Shaping a nanobody against a GmrSD C-terminal domain protein

The target was a protein containing the C-terminal domain of the GmrSD restriction endonucleases. Its binding site lay mostly on helices and loops, with many acidic side chains beside a hydrophobic patch.

The target sequence was: MVTDSSCAATSGTWVSPYDNLTVTSASSLDIDHIVPLAEAWDSGASAWTTAQRQAFANDVTRPQLLAVSASTNRSKGDKDPAEWLPPVTGYRCTYVRAWVQVKYYYNLSVDSAEKTALSNVLAGC

The starting binder, a nanobody of 125 residues, was: EVQLLESGGGEVQPGGSLRLSCAASGFTSDLKRMSWYRQAPGKQREWVSTIKSRGGKLYAESVKGRFTISRDNAKNTLYLQMSSLRAEDTAVYYCAKPNKGSSRNIRFADRYDYWGQGTLVTVKP

The two are predicted to dock like this:
Amino acid sequence: MVTDSSCAATSGTWVSPYDNLTVTSASSLDIDHIVPLAEAWDSGASAWTTAQRQAFANDVTRPQLLAVSASTNRSKGDKDPAEWLPPVTGYRCTYVRAWVQVKYYYNLSVDSAEKTALSNVLAGC
Amino acid sequence: EVQLLESGGGEVQPGGSLRLSCAASGFTSDLKRMSWYRQAPGKQREWVSTIKSRGGKLYAESVKGRFTISRDNAKNTLYLQMSSLRAEDTAVYYCAKPNKGSSRNIRFADRYDYWGQGTLVTVKP
Repeated sequence: MVTDSSCAATSGTWVSPYDNLTVTSASSLDIDHIVPLAEAWDSGASAWTTAQRQAFANDVTRPQLLAVSASTNRSKGDKDPAEWLPPVTGYRCTYVRAWVQVKYYYNLSVDSAEKTALSNVLAGC
Repeated sequence: EVQLLESGGGEVQPGGSLRLSCAASGFTSDLKRMSWYRQAPGKQREWVSTIKSRGGKLYAESVKGRFTISRDNAKNTLYLQMSSLRAEDTAVYYCAKPNKGSSRNIRFADRYDYWGQGTLVTVKP
């Protein structure tokens, strides 16, 4: 998310962190779940109550929600860090830290390939 | 058109084994994230296991160590090898494939578009 100190004048303009594209249309912008809903379901959320799942999906306290370009978000889909990382390499540390923070807070499980991919990115942070 | 057809269900004694298959048609390339679910009489459908696009595997706690998910991309077939079966494993088992647009899905209940017809597994008391 780009927040400019003059942001009242730029409130309709977003630089997508995944790809550094400038987005000026709401139809080209997605609110991405850093940990996708499908991944959360398969990692432990299937056992939660509906209220708990809603809290996860709408969490504004943990770094779970991010406004990004729709095109790159479609490329991400439901993939984990072993399968996909943001094209912008400079954002990868932030992305992986957010992924780890969200999964840790919600006690979601991590598979071995996912853990390896997370560790590799974190080693260069 | 995508179609999923489960097979391999049947009756077994406690401690026995079964291998379920899910034949997928309508694909021309590798299978991606796919899952097994089950539904016991009078209960809600529950998640059992997922295999991710790069082969990462996740299991519900109730089946971990007893069930193994696998995929044969050459045959477009998903498998569930079940061992050490217990009476509580009695259920109709379904394979499922997630919606292409799952990253935009804000509700957990809408994340799978494709379901098989199910195959019955009965573990005798």

Numbering is sequential along each chain and follows no antibody scheme. The structures and binding changes were all computational predictions, and none was observed experimentally.

At the outset, the binder's Arg33, in CDR1, formed salt bridges with target Glu39, Asp42 and Asp78. Its Lys52, in CDR2, paired with target Glu39, Asp80, Asp111 and Glu114. From CDR3, Phe108 nestled among target Leu37, Ala40, Trp41, Ala45, Arg53 and Phe56. Each step mutated the working design, meaning the best one so far.

The first step, p.Arg33Lys/p.Ser35Asn/p.Arg104His, left predicted binding about the same. In CDR1, Lys33 kept only the salt bridge to target Asp42, and Asn35 made no lasting contact. In CDR3, position 104 traded a salt bridge with target Asp30 for packing against Gly77. The binder also shifted, and new framework contacts with target Ser43, Gly44 and Ser46 may have offset the losses. The starting design was retained.

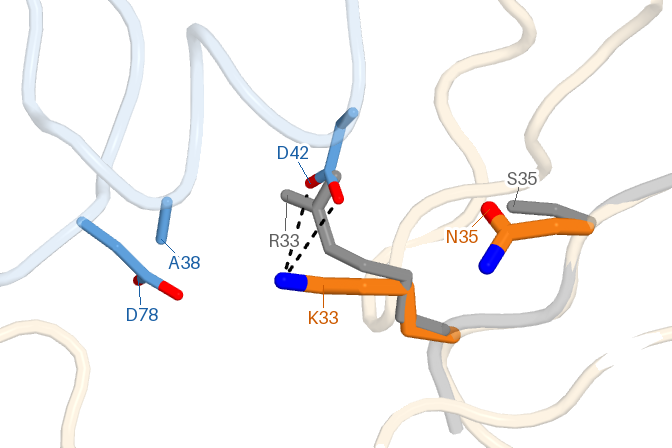
The p.Arg33Lys/p.Ser35Asn mutations near target Ala38, Asp42 and Asp78, with the old binder laid onto the new pose, old side chains gray, new ones orange and target residues blue. Only one of the repeated predictions is pictured each time, with dashes for its possible hydrogen bonds; the text goes by what most predictions agree on, which may be fewer bonds.

Next came p.Arg33Phe/p.Ser102Asp/p.Arg104Ser, which was predicted to weaken binding greatly. The variant could not be placed reliably on the target, so its contacts were unknown. Neither phenylalanine nor serine could replace an arginine's salt bridges, and Asp102 added negative charge near an acidic surface, so poorer charge matching was a plausible cause.

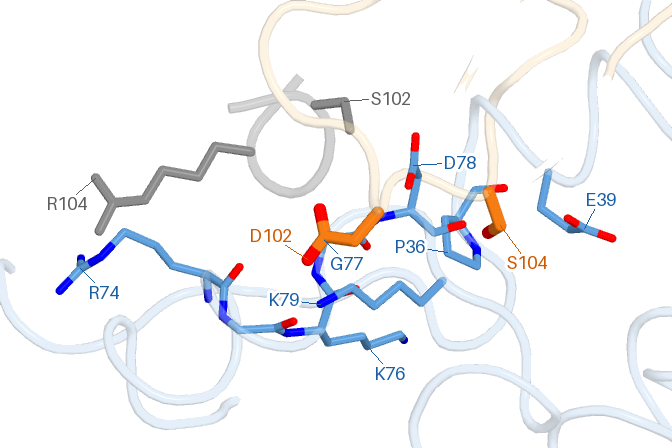
The p.Arg104Ser/p.Ser102Asp mutations, laid onto the earlier pose, near target Arg74, Gly77 and Asp78.

With p.Arg54Tyr/p.Ile106Leu/p.Phe108Trp, predicted binding hardly moved. In CDR2, Arg54 had leaned on target Glu83, whereas Tyr54 packed more widely and hydrogen-bonded to target Asp80 and Asp111. Trp108 occupied the hydrophobic patch and added a hydrogen bond to the backbone of target Arg53, while position 106 stayed peripheral. The added contacts brought no evident gain, and the mutations were not kept.

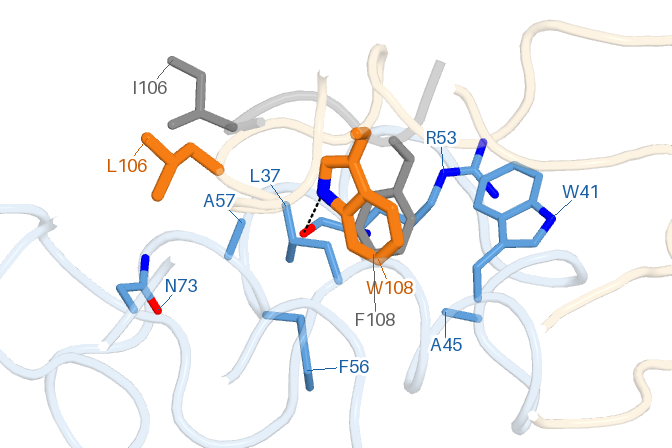
The p.Phe108Trp/p.Ile106Leu mutations with target Leu37, Trp41, Arg53 and Phe56.

The step p.Arg33Tyr/p.Ser103Asp/p.Arg111Leu was predicted to weaken binding sharply, and it yielded no dependable pose. Binder Arg33 and the CDR3 residue Arg111 had both paired with target Asp42, while Ser103 had only grazed the site. Removing both arginines while adding an acid may have cost too much electrostatic attraction.

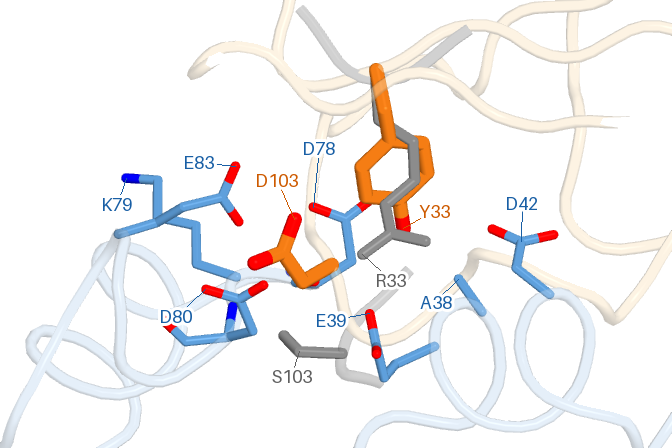
The p.Arg33Tyr/p.Ser103Asp mutations, on the earlier pose, near target Glu39, Asp42 and Asp78.

For p.Arg33Tyr/p.Arg104Glu/p.Arg107Phe, the prediction was much weaker binding, with the pose unresolved. Binder Arg107 had merely brushed target Leu37. Likelier causes were the loss of Arg33's charge and the reversal of the charge that had paired position 104 with target Asp30.

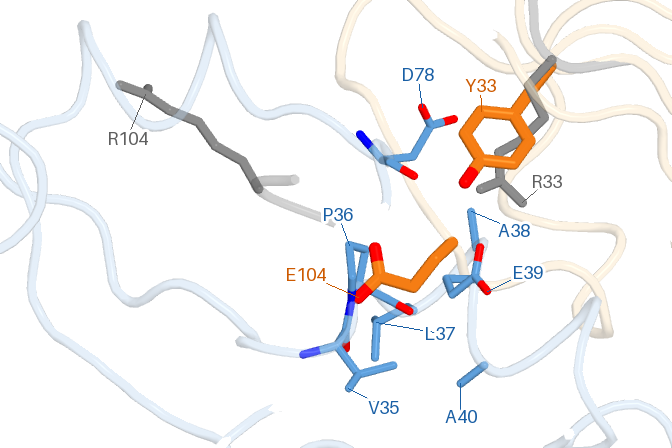
The p.Arg104Glu/p.Arg33Tyr mutations, on the earlier pose, near target Leu37, Glu39 and Asp78.

The combination p.Arg33Tyr/p.Lys57Gln/p.Arg104Ser was predicted to weaken binding severely. No trustworthy complex emerged. Lys57, in CDR2, had made only glancing contact with target Asp111, so suspicion again fell on the arginines, although the drop in overall positive charge could also have mattered.

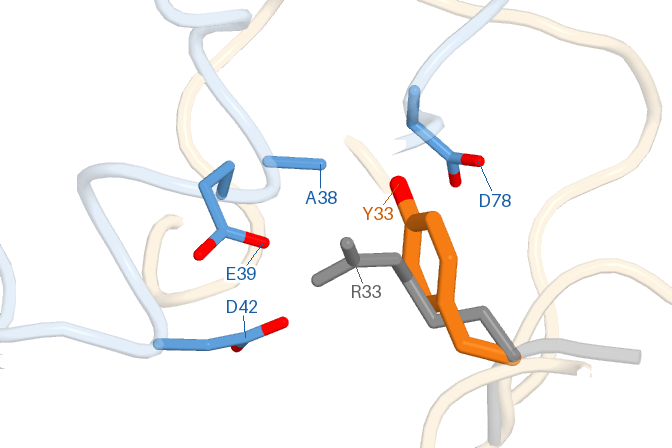
The p.Arg33Tyr mutation, on the earlier pose, with target Ala38, Glu39, Asp42 and Asp78.

Then p.Lys57Tyr/p.Phe108Trp/p.Arg111Phe left predicted binding essentially unchanged. Tyr57 remained at the margin, and Trp108 again hydrogen-bonded to the backbone of target Arg53. Phe111 gave up the salt bridge to target Asp42 but kept the packing on Ala38 and Trp41 and reached Leu37. This suggested that position 111 could manage without a charge. The working design stayed as it was.

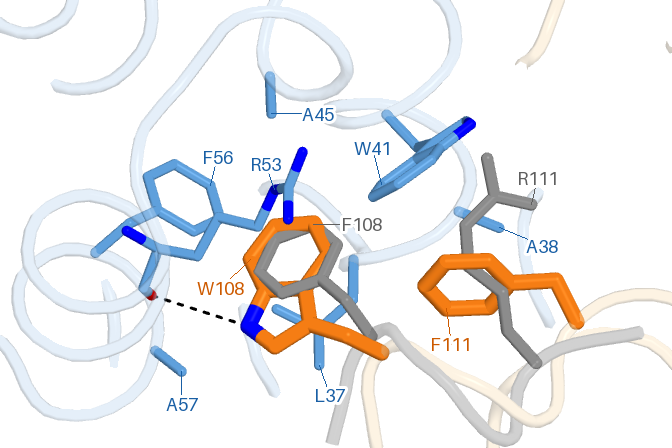
The p.Phe108Trp/p.Arg111Phe mutations with target Leu37, Ala38, Trp41 and Arg53.

The step p.Arg33Tyr/p.Asn99Pro/p.Asn105Val was predicted to weaken binding greatly, leaving the binder's placement uncertain. In CDR3, Asn99 had made no steady contact, and Asn105 had only skimmed target His33 and Leu37. Arg33 was the sole major contact residue replaced, which strengthened the case for its importance, though proline might also have distorted the loop.

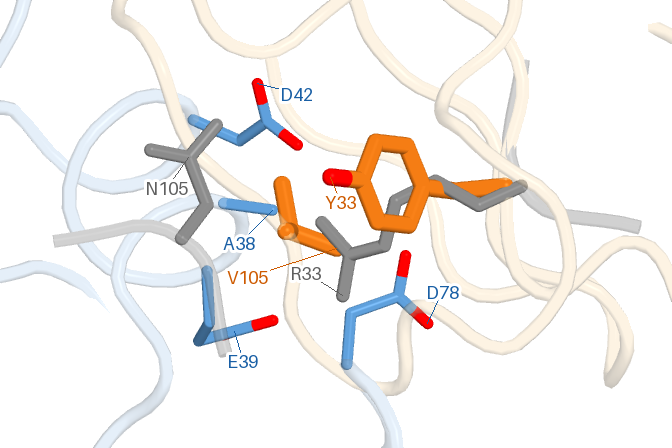
The p.Arg33Tyr/p.Asn105Val mutations, on the earlier pose, near target Glu39, Asp42 and Asp78.

The pair p.Arg54Ser/p.Arg111Leu was predicted to strengthen binding. Ser54 preserved both the packing on target Glu83 and the hydrogen bond to it, which came from the binder's backbone and needed no long side chain. Leu111 lost the salt bridge to target Asp42 and lay against Leu37, Ala38 and Trp41, a nonpolar surface that plausibly suited it. Binder Leu58 also gained contact with target Ser43. Neither mutation could be credited alone, and both entered the working design.

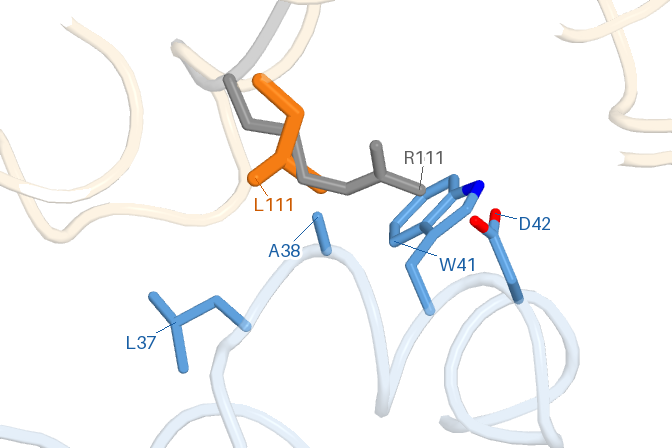
The p.Arg111Leu mutation with target Leu37, Ala38, Trp41 and Asp42.

On that background, p.Lys52Arg/p.Ser103Arg/p.Ile106Leu was predicted to weaken binding drastically. The variant had no reliable pose. Binder Ser103 and Ile106 had been peripheral, whereas Lys52 had sat within a cluster of target carboxylates. Arginine kept the charge, but its broader guanidinium group may not have fitted there. Arg103 might also have been repelled by target Arg74.

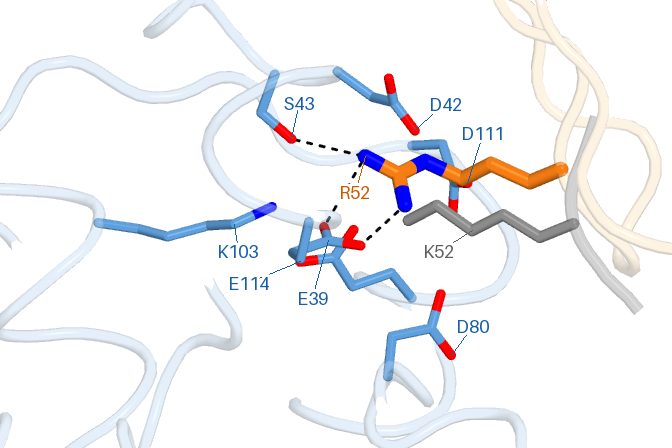
The p.Lys52Arg mutation with target Glu39, Asp80, Asp111 and Glu114.

With p.Lys52Asn/p.Gly56Tyr/p.Arg104Asp, predicted binding became far weaker, and no clear pose was found. Short, neutral Asn52 could not have reproduced the lysine's salt bridges, and Tyr56 put bulk where a CDR2 glycine had grazed target Asp111. Binder Arg104 by now sat near the like charge of target Arg74, making its replacement a less likely culprit.

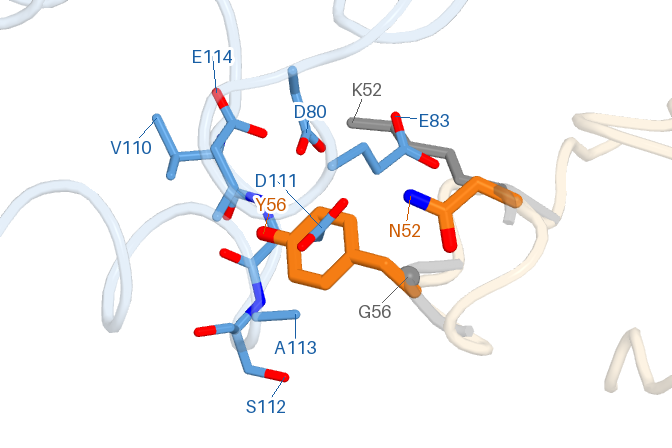
The p.Lys52Asn/p.Gly56Tyr mutations, on the earlier pose, near target Asp80, Asp111 and Glu114.

Within CDR3, p.Ser103Asp/p.Arg104Tyr/p.Arg107Ser was predicted to strengthen binding. Tyr104 rested on target Gly77 and removed the positive charge beside target Arg74. Asp103 lightly touched that same arginine, and position 107 still only brushed target Leu37. Relief of local repulsion was a reasonable explanation, and all three mutations were carried forward. Since Asp103 and Leu111 had now both appeared in improved designs, their earlier poor showing with Tyr33 pointed more firmly to position 33.

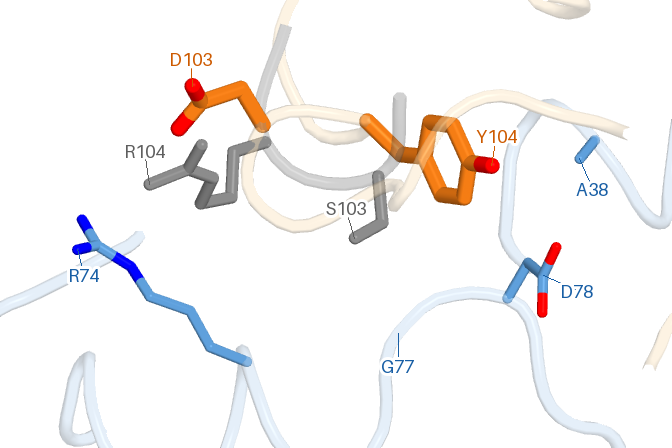
The p.Arg104Tyr/p.Ser103Asp mutations near target Arg74, Gly77 and Asp78, with the old binder laid onto the new pose.

The pair p.Arg33Thr/p.Phe108Ile was predicted to weaken binding by a wide margin. Thr33 lost the arginine's salt bridges and scarcely reached target Glu83. Ile108 retained only target Trp41 from the patch that phenylalanine had covered. Both the charged and hydrophobic parts of the interface had thinned, and their shares of the loss could not be separated.

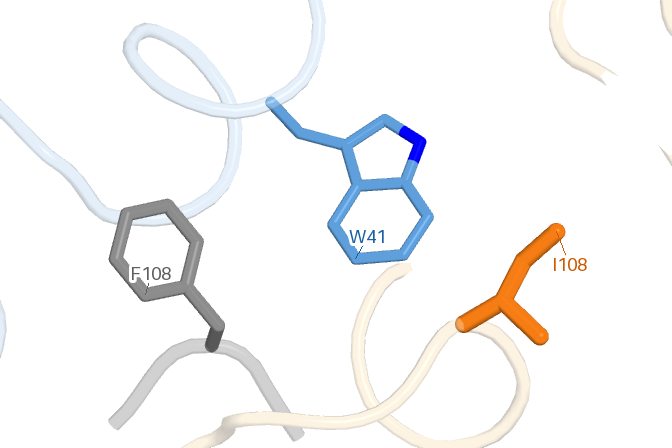
The p.Phe108Ile mutation beside target Trp41, with the old binder laid onto the new pose.

Next, p.Thr50Tyr/p.Gly101Leu/p.Ser102Trp was predicted to weaken binding greatly. In CDR2, Tyr50 still packed against target Asp42, but its hydrogen bond went to Asp111 instead. Framework Trp47 also lost its hydrogen bond to Asp42, and binder Arg33 stopped packing on target Asp78. In CDR3, Leu101 grazed target Asp78 and Trp102 lay against Arg74. The added bulk may have disturbed the polar network, though these modest contact changes did not fully explain so large a loss.

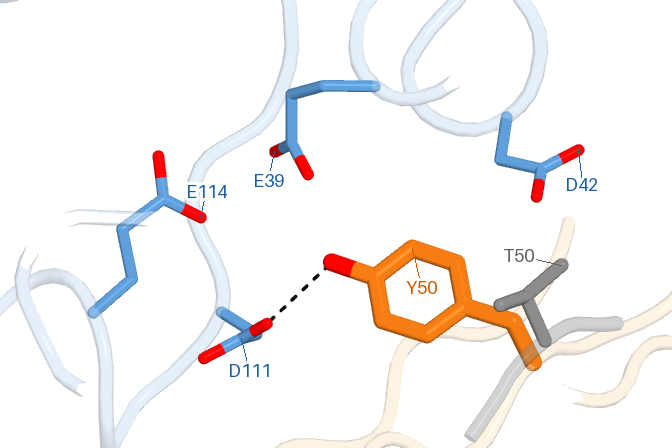
The p.Thr50Tyr mutation with target Glu39, Asp42, Asp111 and Glu114.

The step p.Thr50Asn/p.Asp110Val/p.Asp113His was predicted to strengthen binding, and it became the working design. Asn50 stayed against target Asp42 without threonine's hydrogen bond. Binder Arg33 gained packing on target Glu39, while binder Leu58 lost its contact with Asp42. CDR3 positions 110 and 113 had no steady target contact before or after. The contacts therefore explained little, although removing two negative charges may have eased repulsion from the acidic site.

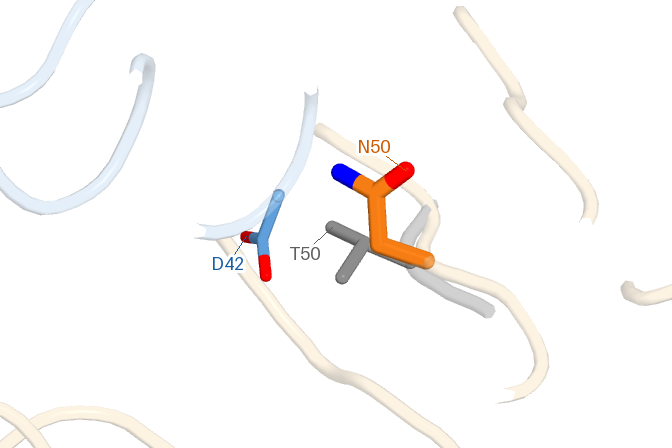
The p.Thr50Asn mutation beside target Asp42.

That design was the best overall and was predicted to bind far more strongly than the start. It carried p.Thr50Asn/p.Arg54Ser/p.Ser103Asp/p.Arg104Tyr/p.Arg107Ser/p.Asp110Val/p.Arg111Leu/p.Asp113His, and its interface was modelled with confidence.

Its sequence was: EVQLLESGGGEVQPGGSLRLSCAASGFTSDLKRMSWYRQAPGKQREWVSNIKSSGGKLYAESVKGRFTISRDNAKNTLYLQMSSLRAEDTAVYYCAKPNKGSDYNISFAVLYHYWGQGTLVTVKP

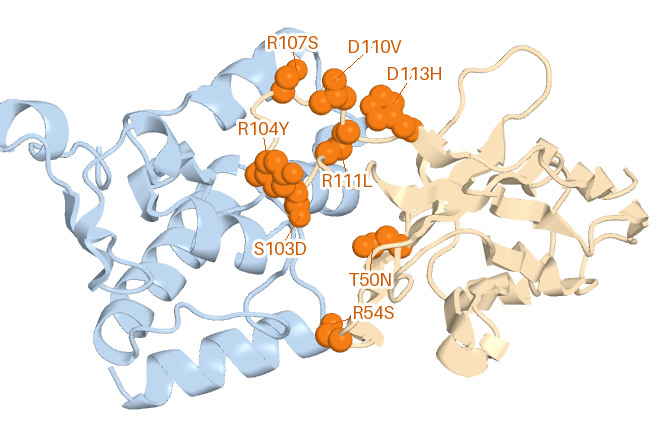
The whole final complex, with the target pale blue, the binder pale orange and side chains that differ from the start as orange spheres.

The predictions favored a binder anchored by Arg33 and Lys52 among the target's acidic residues, with an aromatic side chain at 108, phenylalanine or tryptophan, on the patch around target Trp41 and Phe56. Around those anchors, they favored leucine at 111 against target Leu37, Ala38 and Trp41, a compact polar residue at 50 beside target Asp42, and an uncharged residue such as tyrosine at 104 near target Arg74. Serine sufficed at 54.

The changes to avoid were uncharged residues at 33, replacement of Lys52 even by arginine, isoleucine at 108 and a bulky ring at 50, although each was tested only alongside other mutations. Positive charge appeared most valuable where it met a cluster of target carboxylates, and elsewhere the predictions often let it go.